Side-chain swaps in a nanobody against a Silvibacterium acyl carrier protein

A serine at the start of a helix, flanked by a glutamate and an isoleucine, was the landmark of the site on the target, an acyl carrier protein from Silvibacterium. The binder was a nanobody (VHH). All structures and effects on binding described here came from computation, not from experiment.

Target sequence: MKDERNDTSEAEVMTYVKQQLGAVIGDPELLSTEITMDTTFNRDLELESIEFVALASRLRSKFGDRVNFVEFLATKNVDEVVSLTVGDVVRYVEICLRDEAMQEGAA

Starting nanobody: QVQLQESGGGLVQPGGSLRLSCAASGLDFEDNAMGWFRQAPGKEREFVAMILVLIGRTDYADSVKGRFTISRDNGKNTVYLQMDSLKPEDTAVYYCAALPNFFKSSSDPRNYDSWGQGTQVTVSS

The two are predicted to dock like this:
């Protein structure tokens, strides 16, 4: 029964990402749209990259400075950036939070 | 209003070098992909190089890879194209362009919203 924290962390991150996407786009109907880990920012949500930058800033403010989307994007080639998904962002945030928790626990 | 100003073109011998500059204003420089395109007389405008300004990621047309280098100076809102080992087939008007949505394909000139007026590069004996 170890997974309660992981499940809550993904659901919590996903919920926050959906809320912030609605705020960044200014579209209340987005909140009623089914958004999954496979949803692409550009193709499915028609999110422009400036709106993604705004989202990234909000995620860093909420989850901490370890969440650095410039470093995250720097690991990707141009085609991977164009096809970025909501799941890519959620997993990155989870990794950052997991790494921070492990470092604090080791101290 | 977005403005892009190219400079650095000229006449150079084969094997020579030139450095082009593109000063940008009226845009959020770090949020753009910046590209260089070129057009020879009677030909379509073709992709040369791009830089995703936020992260410094670059891409090049096969015909210039290894000879041309795109770079940026965020403090000056400027991109550069260093052109080495120039060949006569590099002769063209070179255009700087800005793409505010870096989720779009950078090799398609139709995706770029703003264009400079161009600078002539001539490679001739």
């Amino acid at each position: 029964m170890k997974d309660e924290r992981n499940d809550t962390s993904e659901a919590e991150v996903m919920t926050y990402v959906k809320q912030q996407l609605g705020a960044v786009i200014g579209d209340p109907e987005l909140l009623s749209t089914e958004i999954t880990m496979d949803t692409t920012f550009n193709r499915d949500l028609e999110l422009e990259s400036i709106e993604f930058v705004a989202l990234a800033s909000r995620l860093r403010s909420k989850f901490g400075d370890r969440v650095n989307f410039v470093e995250f994007l720097a690991t990707k080639n141009v085609d991977e950036v164009v096809s970025l998904t909501v799941g890519d962002v959620v997993r990155y945030v989870e990794i950052c939070l997991r790494d921070e928790a492990m470092q604090e626990g080791a101290a | 209003q977005v403005q892009l100003q190219e400079s650095g073109g000229g006449l150079v011998q084969p094997g020579g070098s030139l450095r082009l500059s593109c000063a940008a204003s009226g845009l959020d420089f770090e949020d753009n992909a910046m590209g260089w395109f070129r057009q020879a007389p009677g030909k379509e405008r073709e992709f040369v190089a791009m830089i995703l300004v936020l992260i410094g990621r670059t891409d090049y047309a096969d015909s210039v890879k290894g000879r041309f280098t795109i770079s940026r100076d965020n403090g000056k809102n400027t991109v550069y194209l260093q052109m080495d080992s120039l060949k006569p087939e590099d002769t063209a008007v070179y255009y700087c362009a800005a793409l505010p949505n870096f989720f779009k394909s950078s090799s398609d000139p139709r995706n770029y919203d703003s264009w400079g007026q161009g600078t002539q590069v001539t490679v001739s004996s």

Residues were numbered sequentially along each chain, not by an antibody scheme. In the starting model, the nanobody's CDR3 lay around that serine, target S49, while CDR2 met the target between V70 and K76. Each step altered the incumbent, the best design up to that point.

Step 1. The swap R57Y in CDR2 was predicted to be very harmful. The arginine had formed hydrogen bonds to the backbone of target A74 and K76, whereas the tyrosine variant could not be placed on the target with confidence. A broad, rigid ring may have fitted poorly against this stretch of backbone.

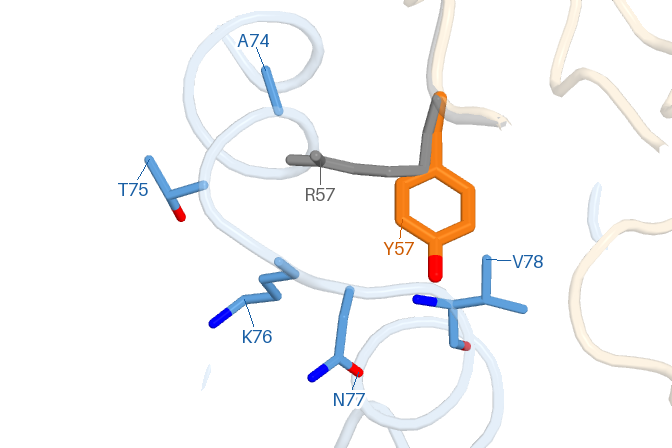
R57Y laid onto the incumbent's pose, with the old side chain gray, the new one orange and target residues A74 to V78 blue. In every panel, a dashed line is a polar contact in that particular model; the text follows the consensus of the predictions, so the two can differ.

Step 2. With K104F in CDR3, the design scored far below the incumbent. The lysine had only grazed target V82, yet the variant had no reliable binding geometry. So slight a contact did not explain a loss of this size.

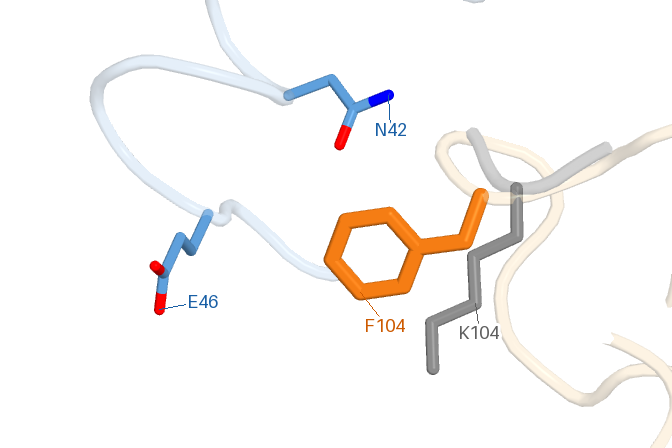
K104F beside target N42 and E46.

Step 3. P100A and N101S were made together in CDR3, and the predicted effect was strongly negative. The backbone of binder P100 had hydrogen-bonded to target S49, while binder N101 had rested against E48 and bonded to the S49 backbone. No dependable complex emerged. Serine may have been too short to stand in for asparagine, but the swaps were not tested separately.

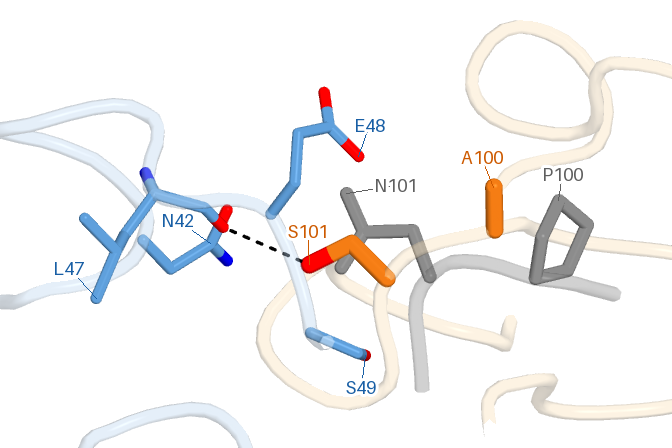
P100A and N101S with target N42, L47, E48 and S49.

Step 4. The CDR2 variant L54D was predicted to bind much more weakly. The leucine had lain against target V70, and with aspartate the nanobody's position became uncertain. A carboxylate is costly to strip of water and gains nothing from a valine neighbor, which probably made it a poor match for this nonpolar patch.

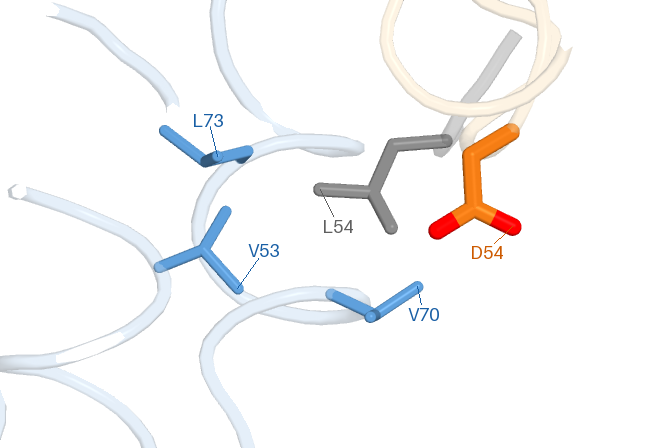
L54D near target V53, V70 and L73.

Step 5. Combining D31F in CDR1 with R57W in CDR2 gave a design that scored far below the incumbent. Binder D31 had brushed target S49, I50 and V53, and R57 had bonded to the target backbone. The variant yielded no trustworthy model. Another aromatic ring at position 57 was a plausible cause, although a share for D31F could not be excluded.

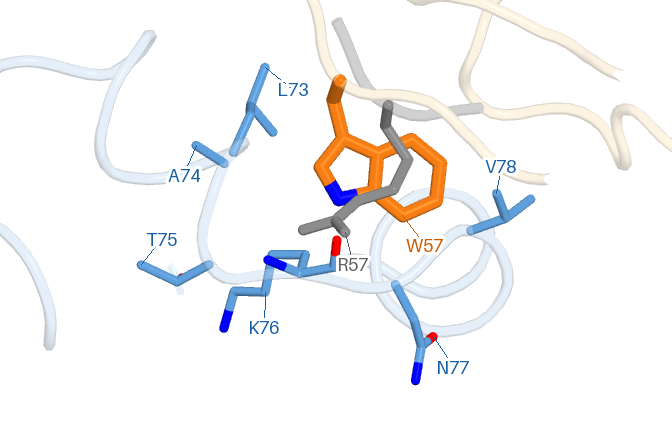
R57W alongside target residues L73 to V78.

Step 6. The CDR3 pair N101Y and K104V was predicted to be very harmful. It removed the asparagine that had engaged target E48 and S49, along with the lysine near target V82, and left the binding arrangement unresolved. Tyrosine may have been too large to approach the target backbone as asparagine had, but the valine could also have contributed.

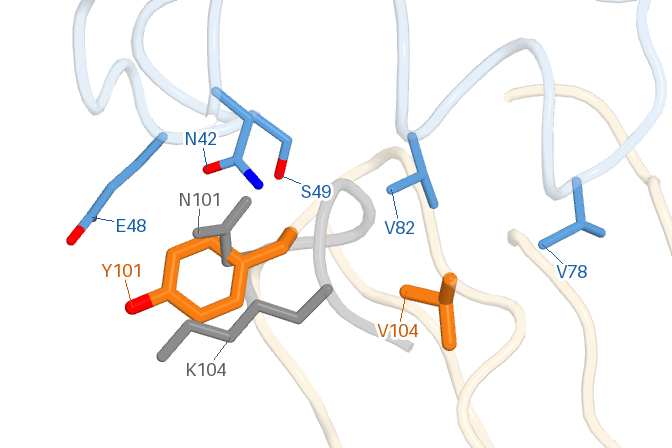
N101Y and K104V laid onto the incumbent's pose, with target N42, E48, S49, V78 and V82.

Step 7. After F102I in CDR3, the nanobody was predicted to bind more weakly. Isoleucine kept the hydrogen bond from its backbone to target S49 and the contact with V81, but lacked the ring's packing against S49 and V53. Nearby, binder N101 switched its hydrogen bond from the backbone of target S49 to that of L47, and binder F103 exchanged target E48 for L84. Binder I55 also lost target V70. The smaller, branched side chain apparently covered too little of the surface that phenylalanine had spanned.

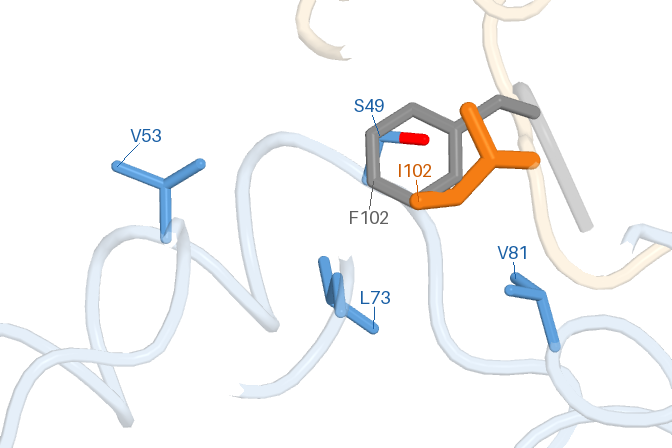
F102I among target S49, V53, L73 and V81.

Step 8. P100N alone was predicted to be harmless, scoring about level with the incumbent, and was not kept. The hydrogen bond from this residue's backbone to target S49 faded to a marginal contact. Binder F102 lost target V53, while binder L52 and F103 gained target V78 and L84, respectively. These shifts may have offset one another, and the proline itself appeared dispensable.

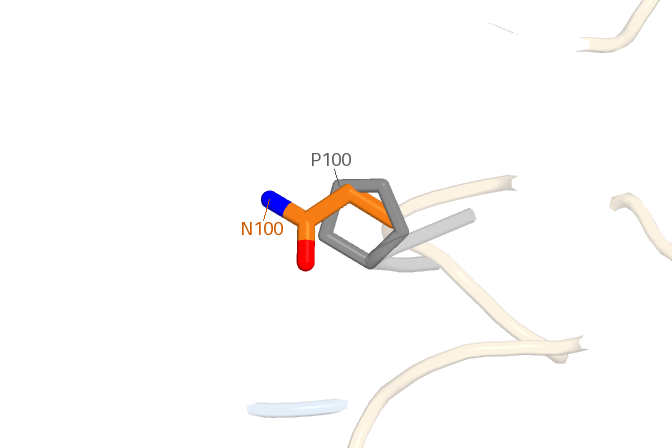
P100N, with no target residue close enough to be drawn.

Step 9. For R57F, the predicted effect was strongly negative. The arginine's bonds to the backbone of target A74 and K76 gave way to a complex too uncertain to interpret. Together with the tyrosine result, this suggested that aromatic bulk was unwelcome here, with or without a polar group on the ring.

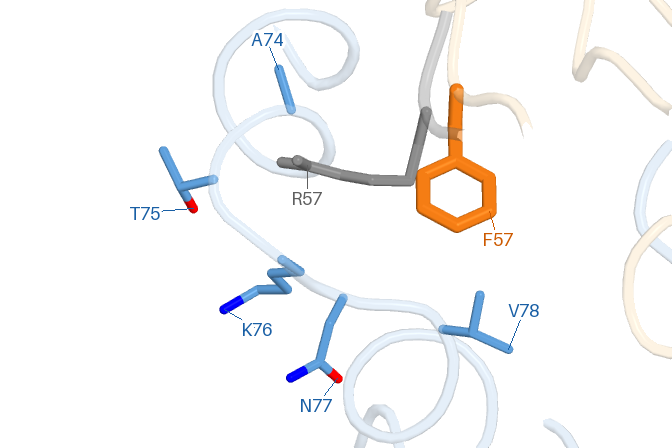
R57F next to target residues A74 to V78.

Step 10. A design carrying N101L and F103H was predicted to bind far more weakly. Binder F103 had been nestled among target F41, N42, L47, E48, S49, F52 and V81, and the variant found no convincing placement. Histidine brought polarity to a largely hydrophobic pocket, and leucine could not reproduce the side-chain hydrogen bond from binder N101 to target S49. Either change might have sufficed.

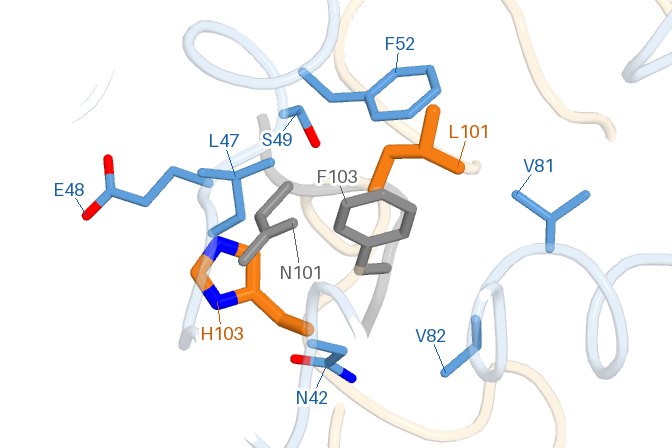
N101L and F103H with target N42, L47, E48, S49, F52, V81 and V82.

Step 11. L52I in CDR2 scored above the incumbent and was carried forward. Leucine had hardly reached target V81, whereas isoleucine sat against both V78 and V81, presumably because branching nearer the backbone put its bulk closer to these valines. New hydrogen bonds joined the backbone of binder D31 to target S49, and binder N101 to the backbone of target L47. Binder F102 moved from target V53 to L73, while binder I55 lost target V70 and binder F103 lost target E48.

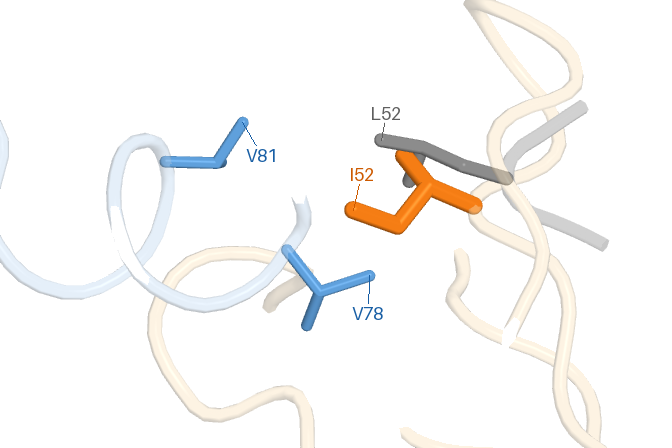
L52I facing target V78 and V81.

Step 12. Together, N101H and F103I had a strongly negative predicted effect. In the new incumbent, binder N101 bonded to the backbone of target L47 and S49, and binder F103 occupied the pocket around target F41 and F52 while its backbone bonded to N42. None of this could be modelled reliably in the variant. Isoleucine preserved hydrophobicity but not the flat ring, so shape may have mattered, though the histidine confounded that reading.

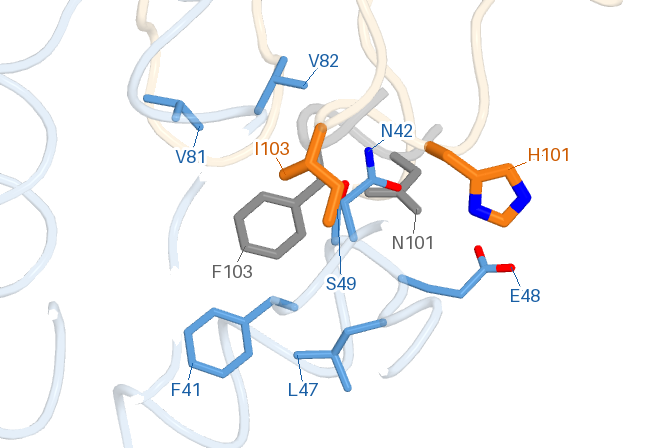
N101H and F103I with target F41, N42, L47, E48, S49, V81 and V82.

Step 13. The single swap N101G was predicted to be very harmful. Glycine had no side chain to meet target E48 or to bond with the L47 and S49 backbone, and no credible complex was obtained. This isolated position 101 as important, probably for its amide hydrogen bonds, although added loop flexibility may also have played a part.

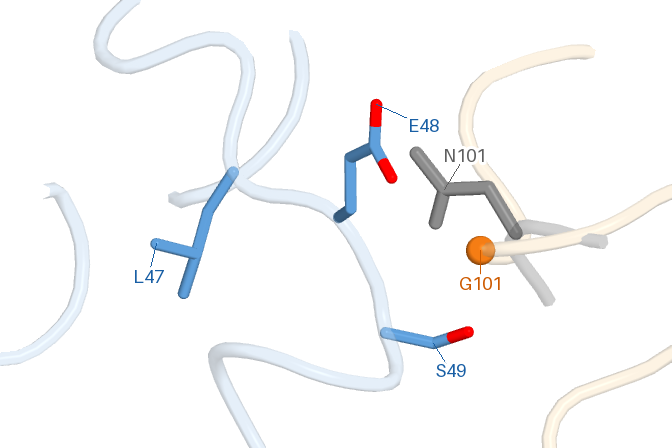
N101G laid onto the incumbent's pose, beside target L47, E48 and S49.

Step 14. With F102Q, the nanobody scored far below the incumbent. The phenylalanine had contacted target S49, L73 and V81, whereas the glutamine variant's placement was doubtful. A polar amide likely suited these mostly nonpolar neighbors even less than isoleucine had in step 7.

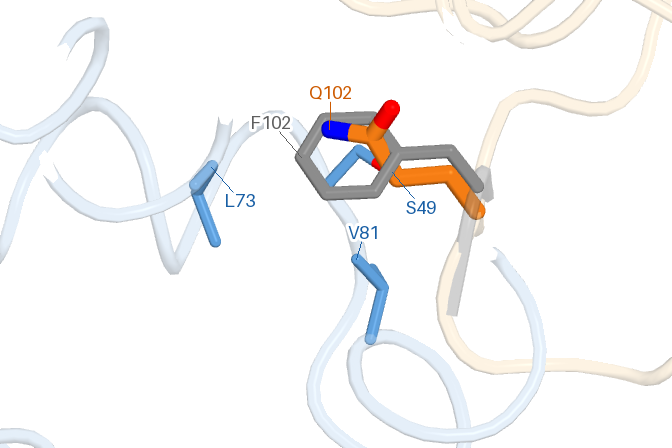
F102Q amid target S49, L73 and V81.

Step 15. The CDR1 variant D31L was predicted to bind more tightly, and it became the incumbent. Leucine retained the hydrogen bond from its backbone to target S49 and the contact with I50, and now also pressed against S49. Binder N101 gained a hydrogen bond to that serine as binder F103 lost touch with it. A hydrophobic side chain was plausibly a better neighbor for target I50 than a charged one.

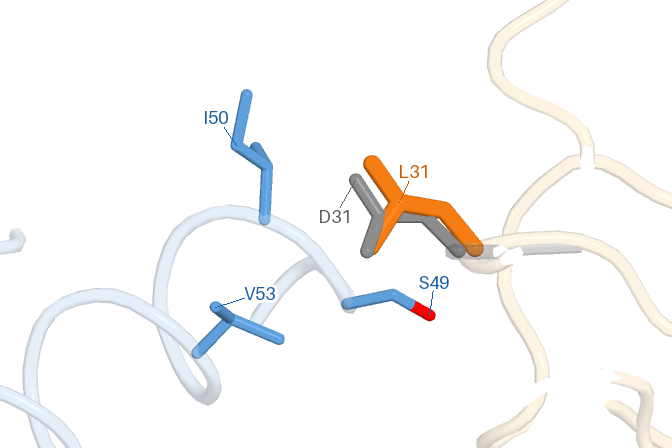
D31L near target S49, I50 and V53.

Step 16. P100N combined with K104R was predicted to be helpful, and both swaps were adopted. Position 100 traded a faint contact with target S49 for one with E48, and position 104 only skimmed target N42 before and after. The contacts therefore did not account for the gain. P100N had been neutral in step 8, but in a different background, so the credit could not be assigned to K104R.

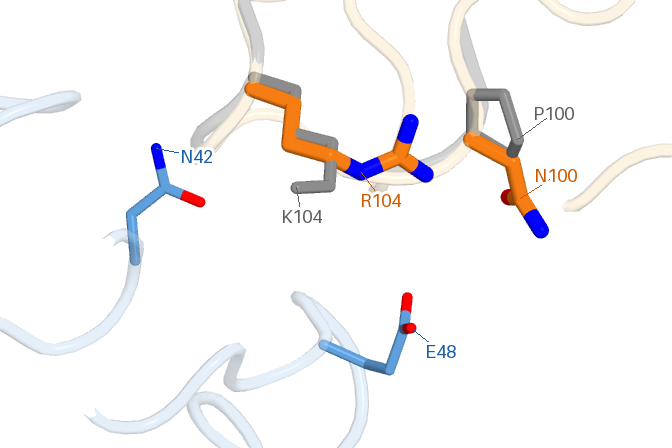
P100N and K104R with target N42 and E48.

Step 17. I55V in CDR2 left predicted binding essentially unchanged, and the incumbent stayed. Valine maintained the contacts with target L73 and A74 and added V70, while binder R57 lost its hydrogen bond to the A74 backbone. This helical surface seemed to accept either branched aliphatic residue.

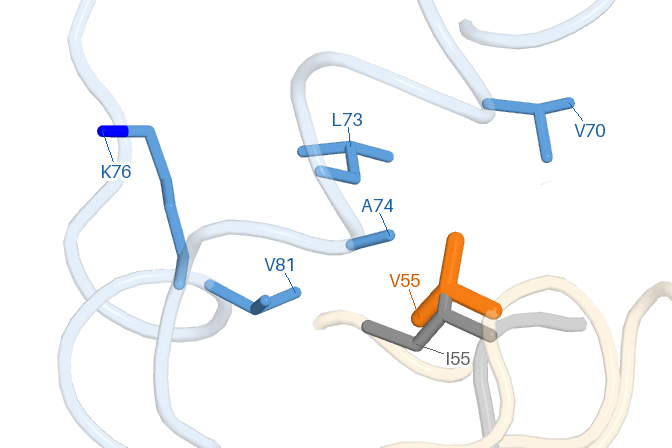
I55V with target V70, L73, A74, K76 and V81.

Step 18. R57I scored about the same as the incumbent and was not retained. In place of arginine's hydrogen bonds to the backbone of target A74 and K76, isoleucine lay against A74, N77, V78 and V81. Binder I52 lost target V78, binder F102 lost target L73, and binder I55 shifted from target A74 to V70. Compact hydrophobic packing could apparently replace the hydrogen bonds, at least in this background, which pointed to ring shape or size as the problem with the earlier aromatic swaps.

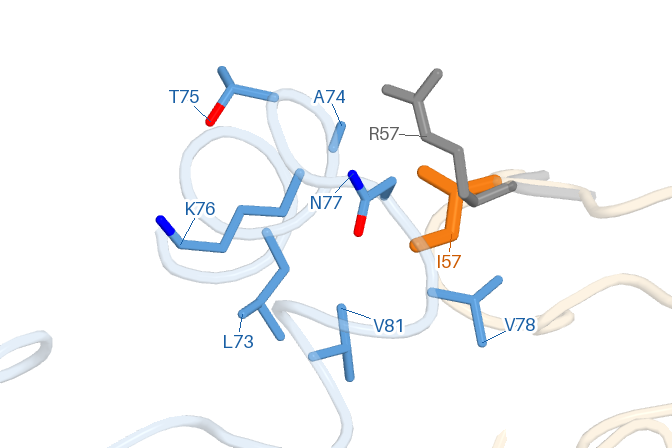
R57I beside target residues L73 to V78 and V81.

The best design was the incumbent from step 16, carrying D31L, L52I, P100N and K104R. It was predicted to bind much more tightly than the starting nanobody, and its interface was modelled with confidence.

Final nanobody: QVQLQESGGGLVQPGGSLRLSCAASGLDFELNAMGWFRQAPGKEREFVAMIIVLIGRTDYADSVKGRFTISRDNGKNTVYLQMDSLKPEDTAVYYCAALNNFFRSSSDPRNYDSWGQGTQVTVSS

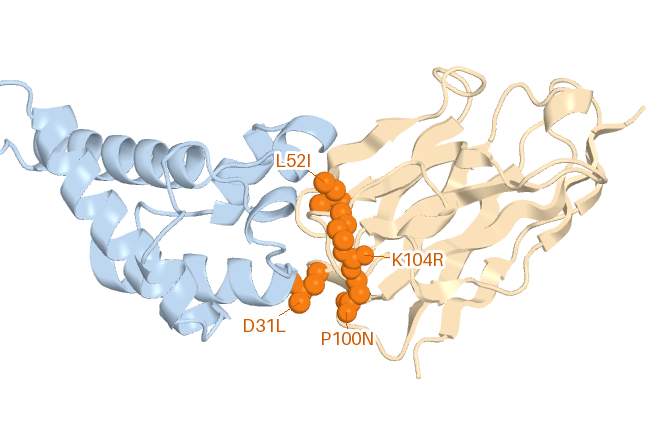
The whole final complex, with the target pale blue, the binder pale orange and the side chains that differ from the start as orange spheres.

Overall, the predictions favored a binder that combined hydrogen bonds around target S49 with hydrophobic cover of the adjoining helices. CDR3 carried the core. It called for asparagine at 101 to bond with target L47, E48 and S49, and phenylalanine at 102 to span S49, L73 and V81. Phenylalanine at 103 filled the pocket lined by target F41, L47, F52, V81 and L84, although it was only ever replaced together with N101.

Around this core, the predictions favored aliphatic side chains: leucine at 31 against target I50, isoleucine at 52 against V78 and V81, leucine at 54 against V70, and isoleucine or valine at 55 against L73 and A74. Position 57 accepted arginine or isoleucine, and asparagine at 100 with arginine at 104 was favored as a pair. The changes to avoid, by the same predictions, were aromatic rings at 57 or 104, a negative charge at 54, a smaller or polar residue at 102, and loss of the asparagine at 101.